# Nanobody designs against carboxy-S-adenosyl-L-methionine synthase

Target, carboxy-S-adenosyl-L-methionine synthase from Gammaproteobacteria: MRNVTMNDPDDLFDRPSVPVKPFEFDADVARVFPDMVRRSVPGYAELVGLTGLIARRAVRPGTKCYDLGCSLGAVTRELLLQTPSDVAVIAVDASEAMIEGMGARLAGVPGIERLMPLCADLEAVEVSGAGLVVLNLTLQFIPPARRDALMARLRAGLVPGGMLVLAEKVEIPDAQGGRLMRTLHEDFKRANGYSELAISRKRAALERVLVPETVETHERRLRDAGFAGYSRWFQNLNFVAWVAWT

Starting nanobody, numbered sequentially rather than by an antibody scheme: DVQLVESGGGLVQPGGSLRLSCAASGFLFGPNLMSWFRQAPGKEREFIGAIILSLGSAYYADSEKGRFTISRDNSKNTLYLQMNSLRPEDTAVYYCAARNIDEEGFLHSTIYWGQGTLVTVSS

The two are predicted to dock like this:
């Protein structure tokens, strides 16, 4: 059984003798993932914690929570801690390494018996009876042409009063604002210990898999999916989160 | 119809070992997750651990780390719980449970339980 070390430093892009390869959520990424998100996503702990508070408010007994693209389970942990004892927490990720690492990382968390880990393509998962659906930095990895249909299907899986949380890296359409946000994000990574080589290599590796969209595009998608309303509740640099309600 | 039948319980001395089995039948596509629980007299049912069937990997409640191992023999459709270094506090009825995500995704509402097998740890 592979053991995932949750606090290993992210040095995947600092190894000059290793060729840059396409970014994949494999065992190497899972090994350093907690350090990678902490050093790459401004305000990540707050994003996760506030998602938990939304879950506490939104999720009623007898419903389900879905953490789609759960990775090592940062949001999943909050869902287990914040929701009622009869709520299943379905945590979905296509990466075996992430699902296995999540199980190990969350061992002993109160409510762990409610965890339902699923190694699957999130687009193939039936969502129904949901009090909450979370897409935390996940939709950006779905091809844009499929995002509208996915969002509509997720909306249809929510019970009355259910909610969806969406967090995304966004594109800033204003040229000056876009340049500034990209520069500040690279400065943030630099301040958290990434070298210039690692920043450049990480950008190149992600270019093939991560397709950000504008705030306007995400909000149009929420409206078109049939949510009664939505609100932005988080922004740090070019990372934004919404909650949408039925 | 899904059925789960536990076996292998019995009397064992402190410090001893015991292996419990759970024979599963009636699954159309098999479950997504199989688990072990136990219930000591006068206490609520307690989660021990689970195995993710698609991956063959297991995770455990914190209190059971290092003493208990969950495994599965797919050729026999059997789930195992290996218990080592047993203590009187481990005396309980041990239950096998299975959960699946069917076509409608109601995993939480579909839990299949075995009848349980008694483990007594006493001198």
């Amino acid at each position: 059984m592979r053991n995932v070390t949750m606090n290993d430093p992210d040095d995947l892009f600092d190894r000059p003798s290793v060729p840059v390869k396409p970014f994949e959520f494999d065992a190497d990424v899972a090994r350093v993932f907690p350090d990678m998100v902490r050093r790459s996503v401004p305000g990540y702990a707050e994003l996760v914690g506030l998602t938990g508070l939304i879950a506490r408010r939104a999720v009623r007994p007898g419903t389900k929570c879905y953490d789609l693209g759960c990775s090592l389970g940062a949001v999943t942990r909050e869902l287990l801690l914040q929701t009622p004892s009869d709520v299943a927490v379905i945590a979905v990720d296509a990466s075996e390494a992430m699902i296995e690492g999540m199980g190990a990382r969350l061992a002993g968390v109160p409510g762990i018996e409610r965890l339902m880990p699923l190694c699957a393509d999130l687009e193939a998962v039936e969502v129904s009876g949901a009090g909450l659906v979370v897409l935390n930095l996940t939709l950006q990895f779905i091809p844009p042409a499929r995002r509208d249909a996915l969002m509509a299907r997720l909306r249809a899986g929510l019970v009355p009063g259910g909610m969806l949380v969406l967090a995304e890296k966004v594109e800033i359409p204003d040229a000056q604002g876009g340049r500034l946000m990209r520069t500040l994000h690279e400065d943030f990574k630099r301040a958290n210990g990434y070298s210039e080589l690692a920043i450049s290599r990480k950008r190149a590796a992600l270019e093939r898999v991560l397709v950000p969209e504008t705030v306007e595009t995400h909000e149009r998608r929420l409206r078109d999916a049939g949510f009664a309303g939505y609100s932005r509740w988080f922004q740090n640099l070019n990372f934004v989160a919404w909650v949408a309600w039925t | 119809d899904v059925q789960l039948v536990e076996s292998g319980g019995g009397l064992v001395q402190p410090g001893g070992s015991l292996r419990l089995s759970c024979a599963a039948s009636g699954f159309l596509f098999g479950p997504n997750l199989m688990s072990w629980f136990r219930q000591a007299p006068g206490k609520e049912r307690e989660f021990i651990g689970a195995i993710i069937l698609s991956l063959g990997s297991a995770y455990y409640a914190d209190s059971e780390k290092g003493r208990f191992t969950i495994s599965r023999d797919n050729s026999k459709n059997t789930l195992y719980l290996q218990m080592n270094s047993l203590r009187p506090e481990d005396t309980a009825v041990y239950y096998c449970a299975a959960r699946n995500i069917d076509e409608e995704g109601f995993l939480h509402s579909t839990i299949y339980w075995g009848q349980g097998t008694l483990v007594t740890v006493s001198s």

All structures and binding effects here are computed, and only experiments could confirm them.

## 1. N100D

Does N100D help or hurt? It hurts predicted binding badly. The binder's Asn100, in CDR3, has no stable target contact, yet with aspartate the nanobody cannot be placed reliably. The contacts do not explain why.

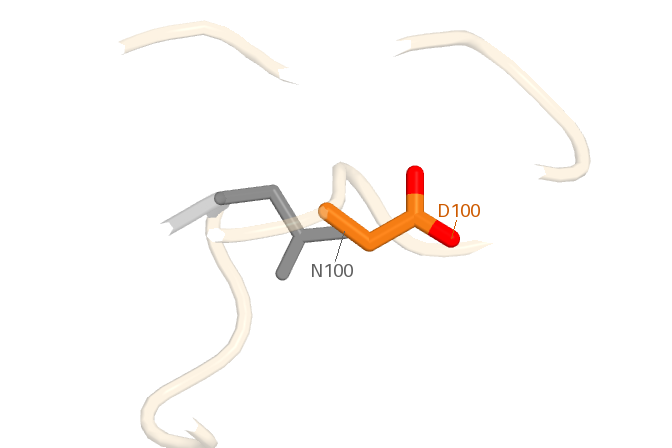
N100D, with the old side chain gray and the new one orange; target residues, blue in other close-ups, are too distant to appear. In every panel, a dashed line is a polar contact in that particular model; the description keeps to bonds found in a majority of the models.

## 2. Y59E

How does Y59E look for binding? Very poor; predicted binding deteriorates sharply. Tyr59 in CDR2 rests against the target's Gly103, Ile112, Leu115 and Pro117, while the glutamate variant has no dependable pose. A charged group probably suits this largely nonpolar patch much less than an aromatic ring does.

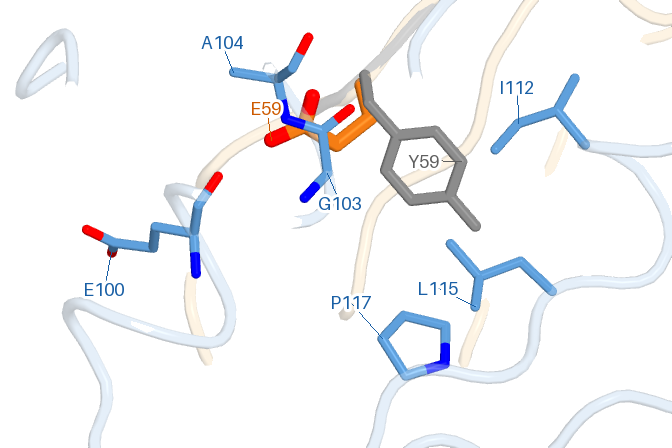
Y59E with target residues including Gly103, Ile112, Leu115 and Pro117.

## 3. Y59M

What is the expected affinity change for the Y59M variant? A large decrease. Methionine offers the same patch a nonpolar side chain, but again no convincing complex forms. Hydrophobicity alone seems insufficient: both replacements remove tyrosine's flat ring and its hydroxyl.

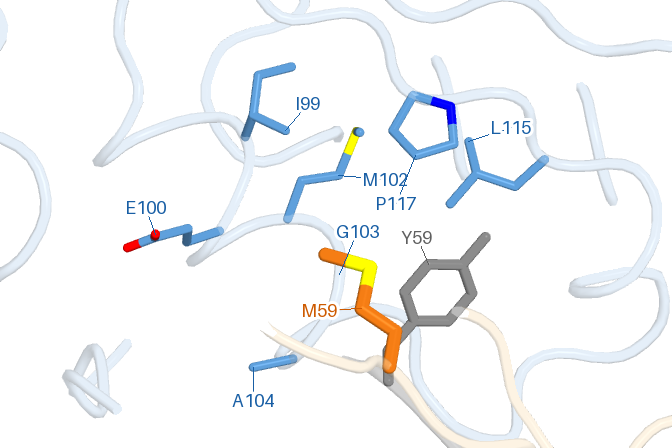
Y59M with target residues including Ile99, Gly103, Leu115 and Pro117.

## 4. S57R and L107W

Do S57R and L107W together help or hurt? They hurt modelled binding severely. In the parent sequence, Ser57 in CDR2 touches the target's Glu100, and Leu107 in CDR3 touches its Met116. Arginine might complement the acid, but the double mutant has no reliable placement. Added bulk could be the trouble, though neither mutation is tested alone.

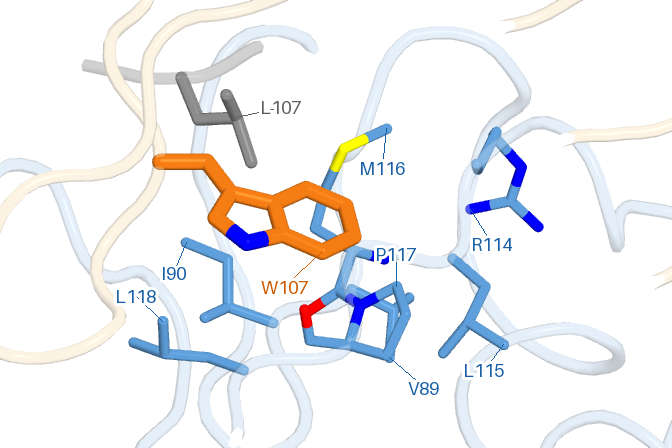
L107W with target residues including Ile90, Arg114, Met116 and Leu118.

## 5. I101P

How does I101P look for binding? Very promising: predicted binding improves greatly. Ile101 in CDR3 lies against the target's Leu118, whereas Pro101 has no persistent contact in this design, and the nanobody shifts position. Proline restricts the backbone, so the gain may come from a better loop shape. I101P joins the parent sequence.

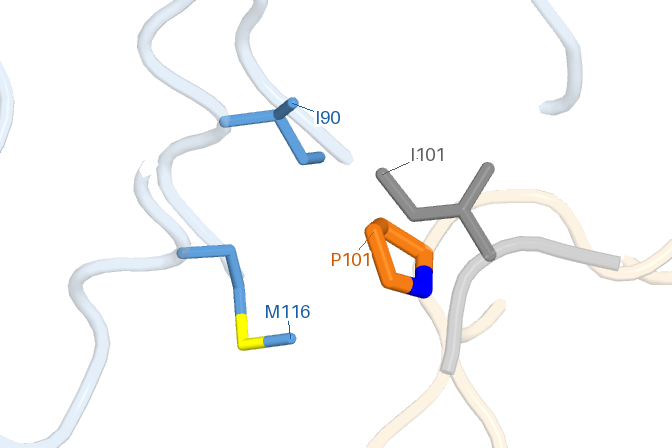
I101P with target residues Ile90 and Met116.

## 6. G30R

What affinity change is expected from G30R? None to speak of. The pose moves, but neither glycine nor arginine at this CDR1 position holds a target contact, which may explain the tolerance. The mutation is not carried forward.

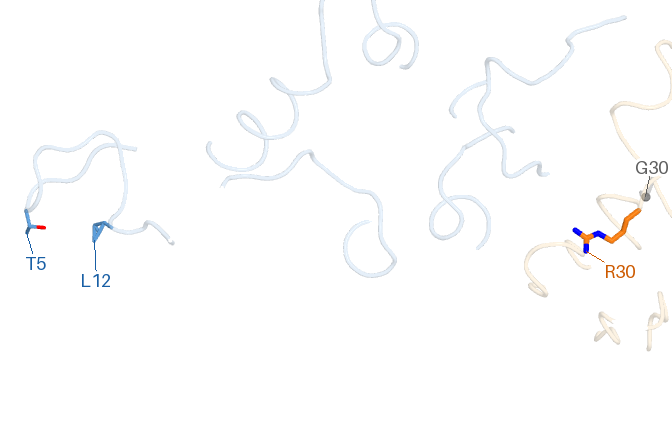
G30R with target residues Thr5 and Leu12.

## 7. M34W and L53Y

Does combining M34W with L53Y help or hurt? It is predicted to hurt greatly. Neither Met34 in CDR1 nor Leu53 in CDR2 consistently touches the target, and with both replaced the pose becomes uncertain. The larger rings may disturb the nanobody's own packing, but their effects cannot be separated.

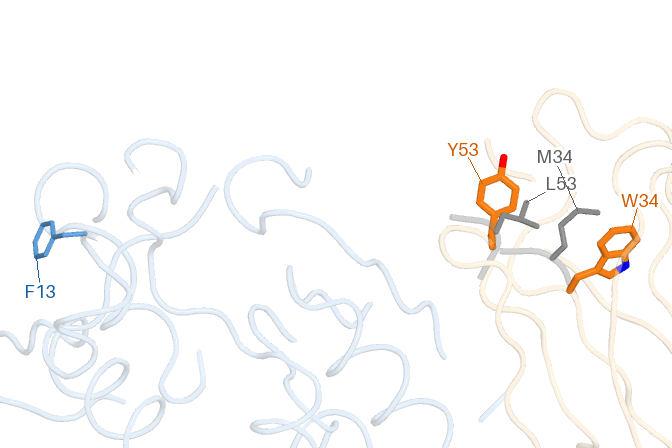
M34W and L53Y with target residue Phe13.

## 8. D102M and E104T

How do D102M and E104T look for binding? Promising: computed binding improves. In CDR3, Asp102 has no lasting contact, while Met102 reaches the target's Leu118. Glu104 only grazes the target's Glu126, while Thr104 settles against it. The pose shifts, and framework Phe37 leaves the target's Glu113.

A new nonpolar contact and less repulsion between acids could both contribute, though this design cannot divide the credit. Both mutations join I101P in the parent sequence.

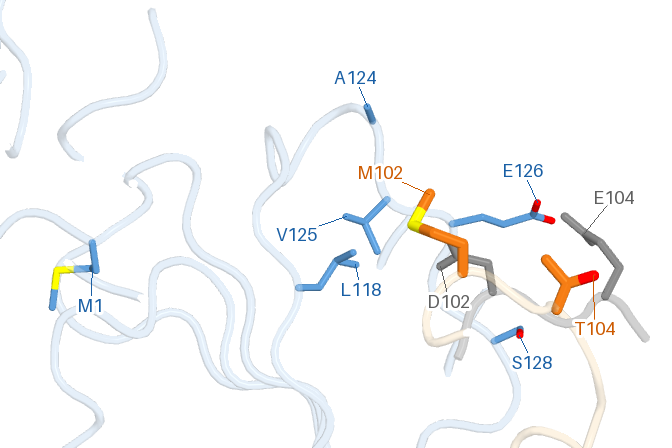
D102M and E104T with target residues including Leu118, Glu126 and Ser128.

## 9. T104E

What is the expected affinity change for T104E? A steep decrease. Restoring glutamate replaces the threonine that meets the target's Glu126, and no trustworthy pose remains. This isolates binder position 104: with Met102 present, threonine is strongly preferred, plausibly because it avoids bringing two negative charges together.

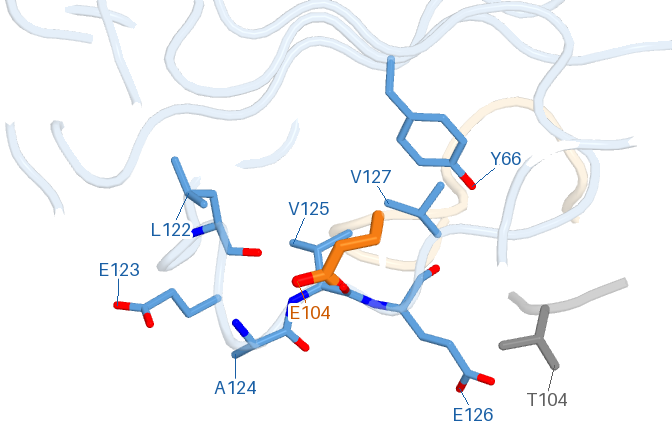
T104E with target residues including Glu123, Ala124, Val125 and Glu126.

## 10. I111F

Does I111F help or hurt? It hurts predicted binding heavily. Neither side chain at this CDR3 position engages the target steadily, but contacts disappear elsewhere. The binder's Tyr60 loses its backbone hydrogen bond with the target's Gly108, and Met102 comes away from the target's Leu118. The ring may act indirectly by changing how CDR3 sits.

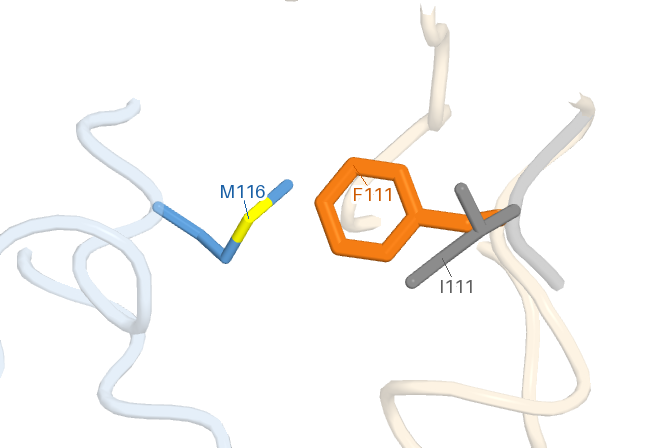
I111F with target residue Met116.

## 11. T104E and I111F

How do T104E and I111F look together? Very poor; modelled binding falls far below that of the parent sequence. Threonine no longer faces the target's Glu126, binder position 111 gains bulk, and the complex cannot be modelled with confidence. This agrees with each mutation's separate result.

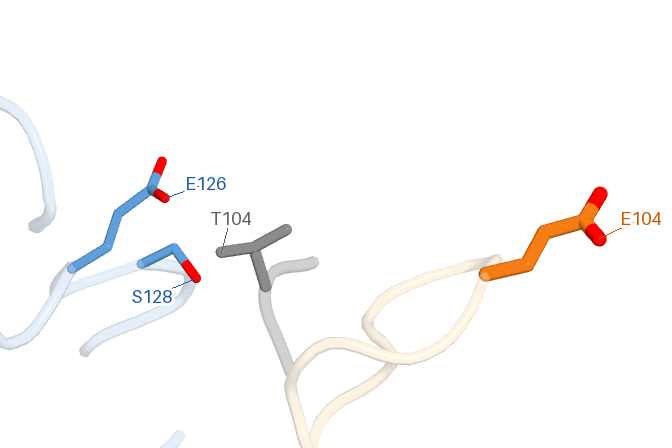
T104E with target residues Glu126 and Ser128.

## 12. N100D and T104E

What is the expected affinity change with N100D and T104E? A decrease. In the current parent sequence, Asn100 brushes the target's Met116 and Thr104 meets its Glu126. Neither new acid keeps a stable contact, and Met102 loses the target's Leu118. Extra negative charge may displace CDR3, although the contacts do not explain why the drop is smaller than with T104E alone.

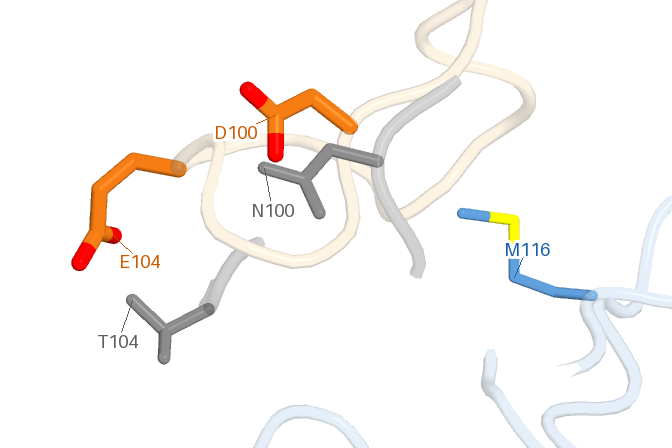
N100D and T104E with target residue Met116.

## 13. H108F

Does H108F help or hurt? Neither, as predicted binding stays about the same. His108 in CDR3 skims the target's Gly62 and Asp86, whereas phenylalanine nestles against its Val87, Ala88 and Arg114. Closer packing does not necessarily make a better design, and the parent sequence keeps histidine.

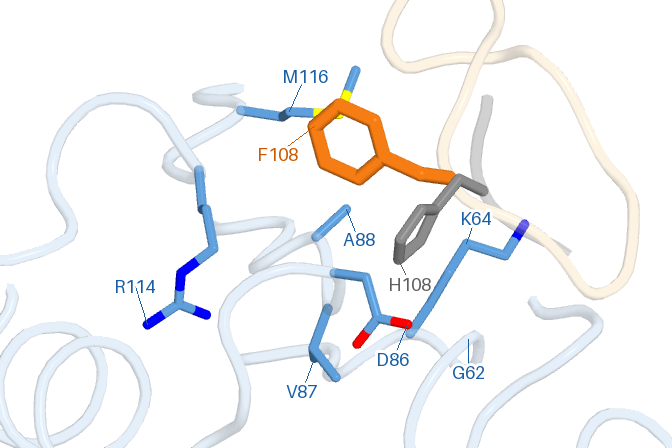
H108F with target residues including Gly62, Asp86, Val87, Ala88 and Arg114.

## 14. T104D

How does T104D look for binding? Very poor; computed binding deteriorates sharply. Asp104 gives up threonine's contact with the target's Glu126. The binder also loses the Met102 contact with target Leu118 and the backbone hydrogen bond from Ala61 to target Gly108.

Binder Phe37 regains target Glu113, and Ser57 forms a hydrogen bond to target Glu100, but these do not compensate. Both the short and the long acid fare poorly at position 104, suggesting that charge matters more than length.

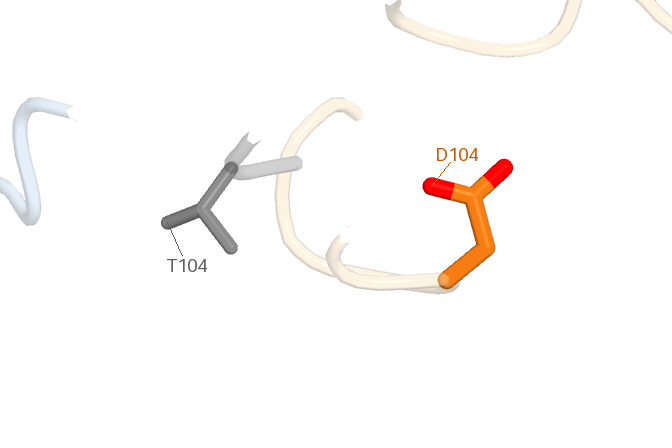
T104D, with no target residue near enough to draw.

## 15. G30R and T104E

What affinity change is expected from G30R with T104E? A decrease. Binder position 30 still holds no contact, while Glu104 puts its negative charge near the target's Glu126, where threonine sits in the parent sequence. Since G30R was neutral earlier, this repulsion is the likelier cause. Why the loss is milder than with T104E alone is unclear.

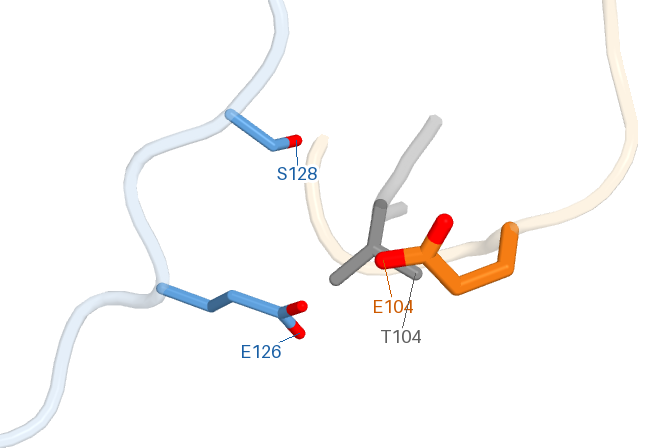
T104E beside target residues Glu126 and Ser128.

## 16. N100V

Does N100V help or hurt? It hurts predicted binding. Valine loses asparagine's light touch on the target's Met116, and the binder's Met102 separates from target Leu118. Both acidic and nonpolar replacements do worse here, so asparagine's neutral amide may help shape CDR3.

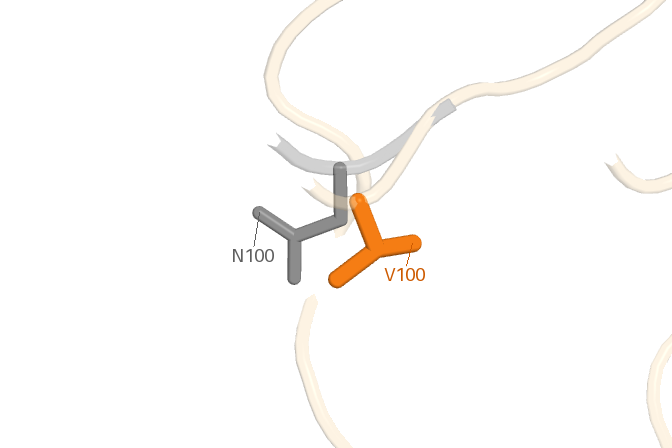
N100V, with no target residue close enough to show.

## The final design and what the target favors

Design 8 is the best overall. It carries I101P, D102M and E104T, has a confidently modelled interface, and is predicted to bind far better than the starting nanobody.

Final sequence: DVQLVESGGGLVQPGGSLRLSCAASGFLFGPNLMSWFRQAPGKEREFIGAIILSLGSAYYADSEKGRFTISRDNSKNTLYLQMNSLRPEDTAVYYCAARNPMETGFLHSTIYWGQGTLVTVSS

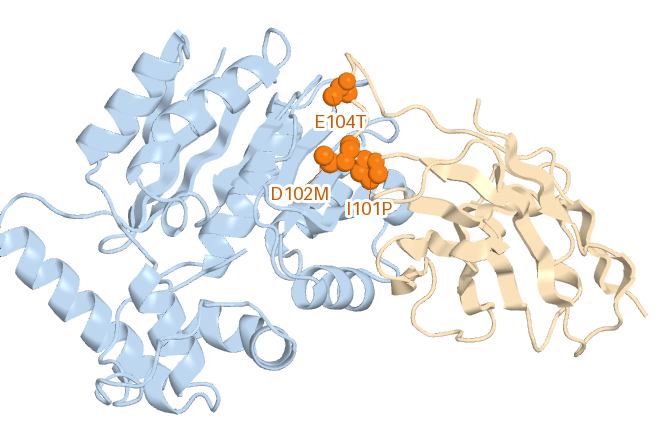
The whole final complex, with the target pale blue, the binder pale orange and the side chains from I101P, D102M and E104T as orange spheres.

The predictions favor a largely nonpolar surface over the target's strand from Leu115 to Leu118. The binder's Tyr59 covers target Gly103, Ile112, Leu115 and Pro117 and hydrogen bonds to the Leu115 backbone, and neither glutamate nor methionine can stand in for it. Binder Leu33 and Ile52 also meet target Pro117. Nearby, binder Phe47 and Leu55 rest on target helices, and the backbones of Tyr60 and Ala61 bond to target Gly108, though these supporting positions are untested.

In CDR3, the predictions favor asparagine at 100 and proline at 101, probably for loop shape, followed by methionine at 102 paired with small, neutral threonine at 104. In the final complex, Pro101 lies against target Met116 and Leu118, Met102 against Leu118, and Thr104 against Glu126. Methionine's separate benefit remains unproven.

The predictions argue against an acid at binder position 104, against replacing Tyr59 or Asn100, and against phenylalanine at 111. They also favor caution with residues that hardly meet the target, since changing these can undo contacts elsewhere.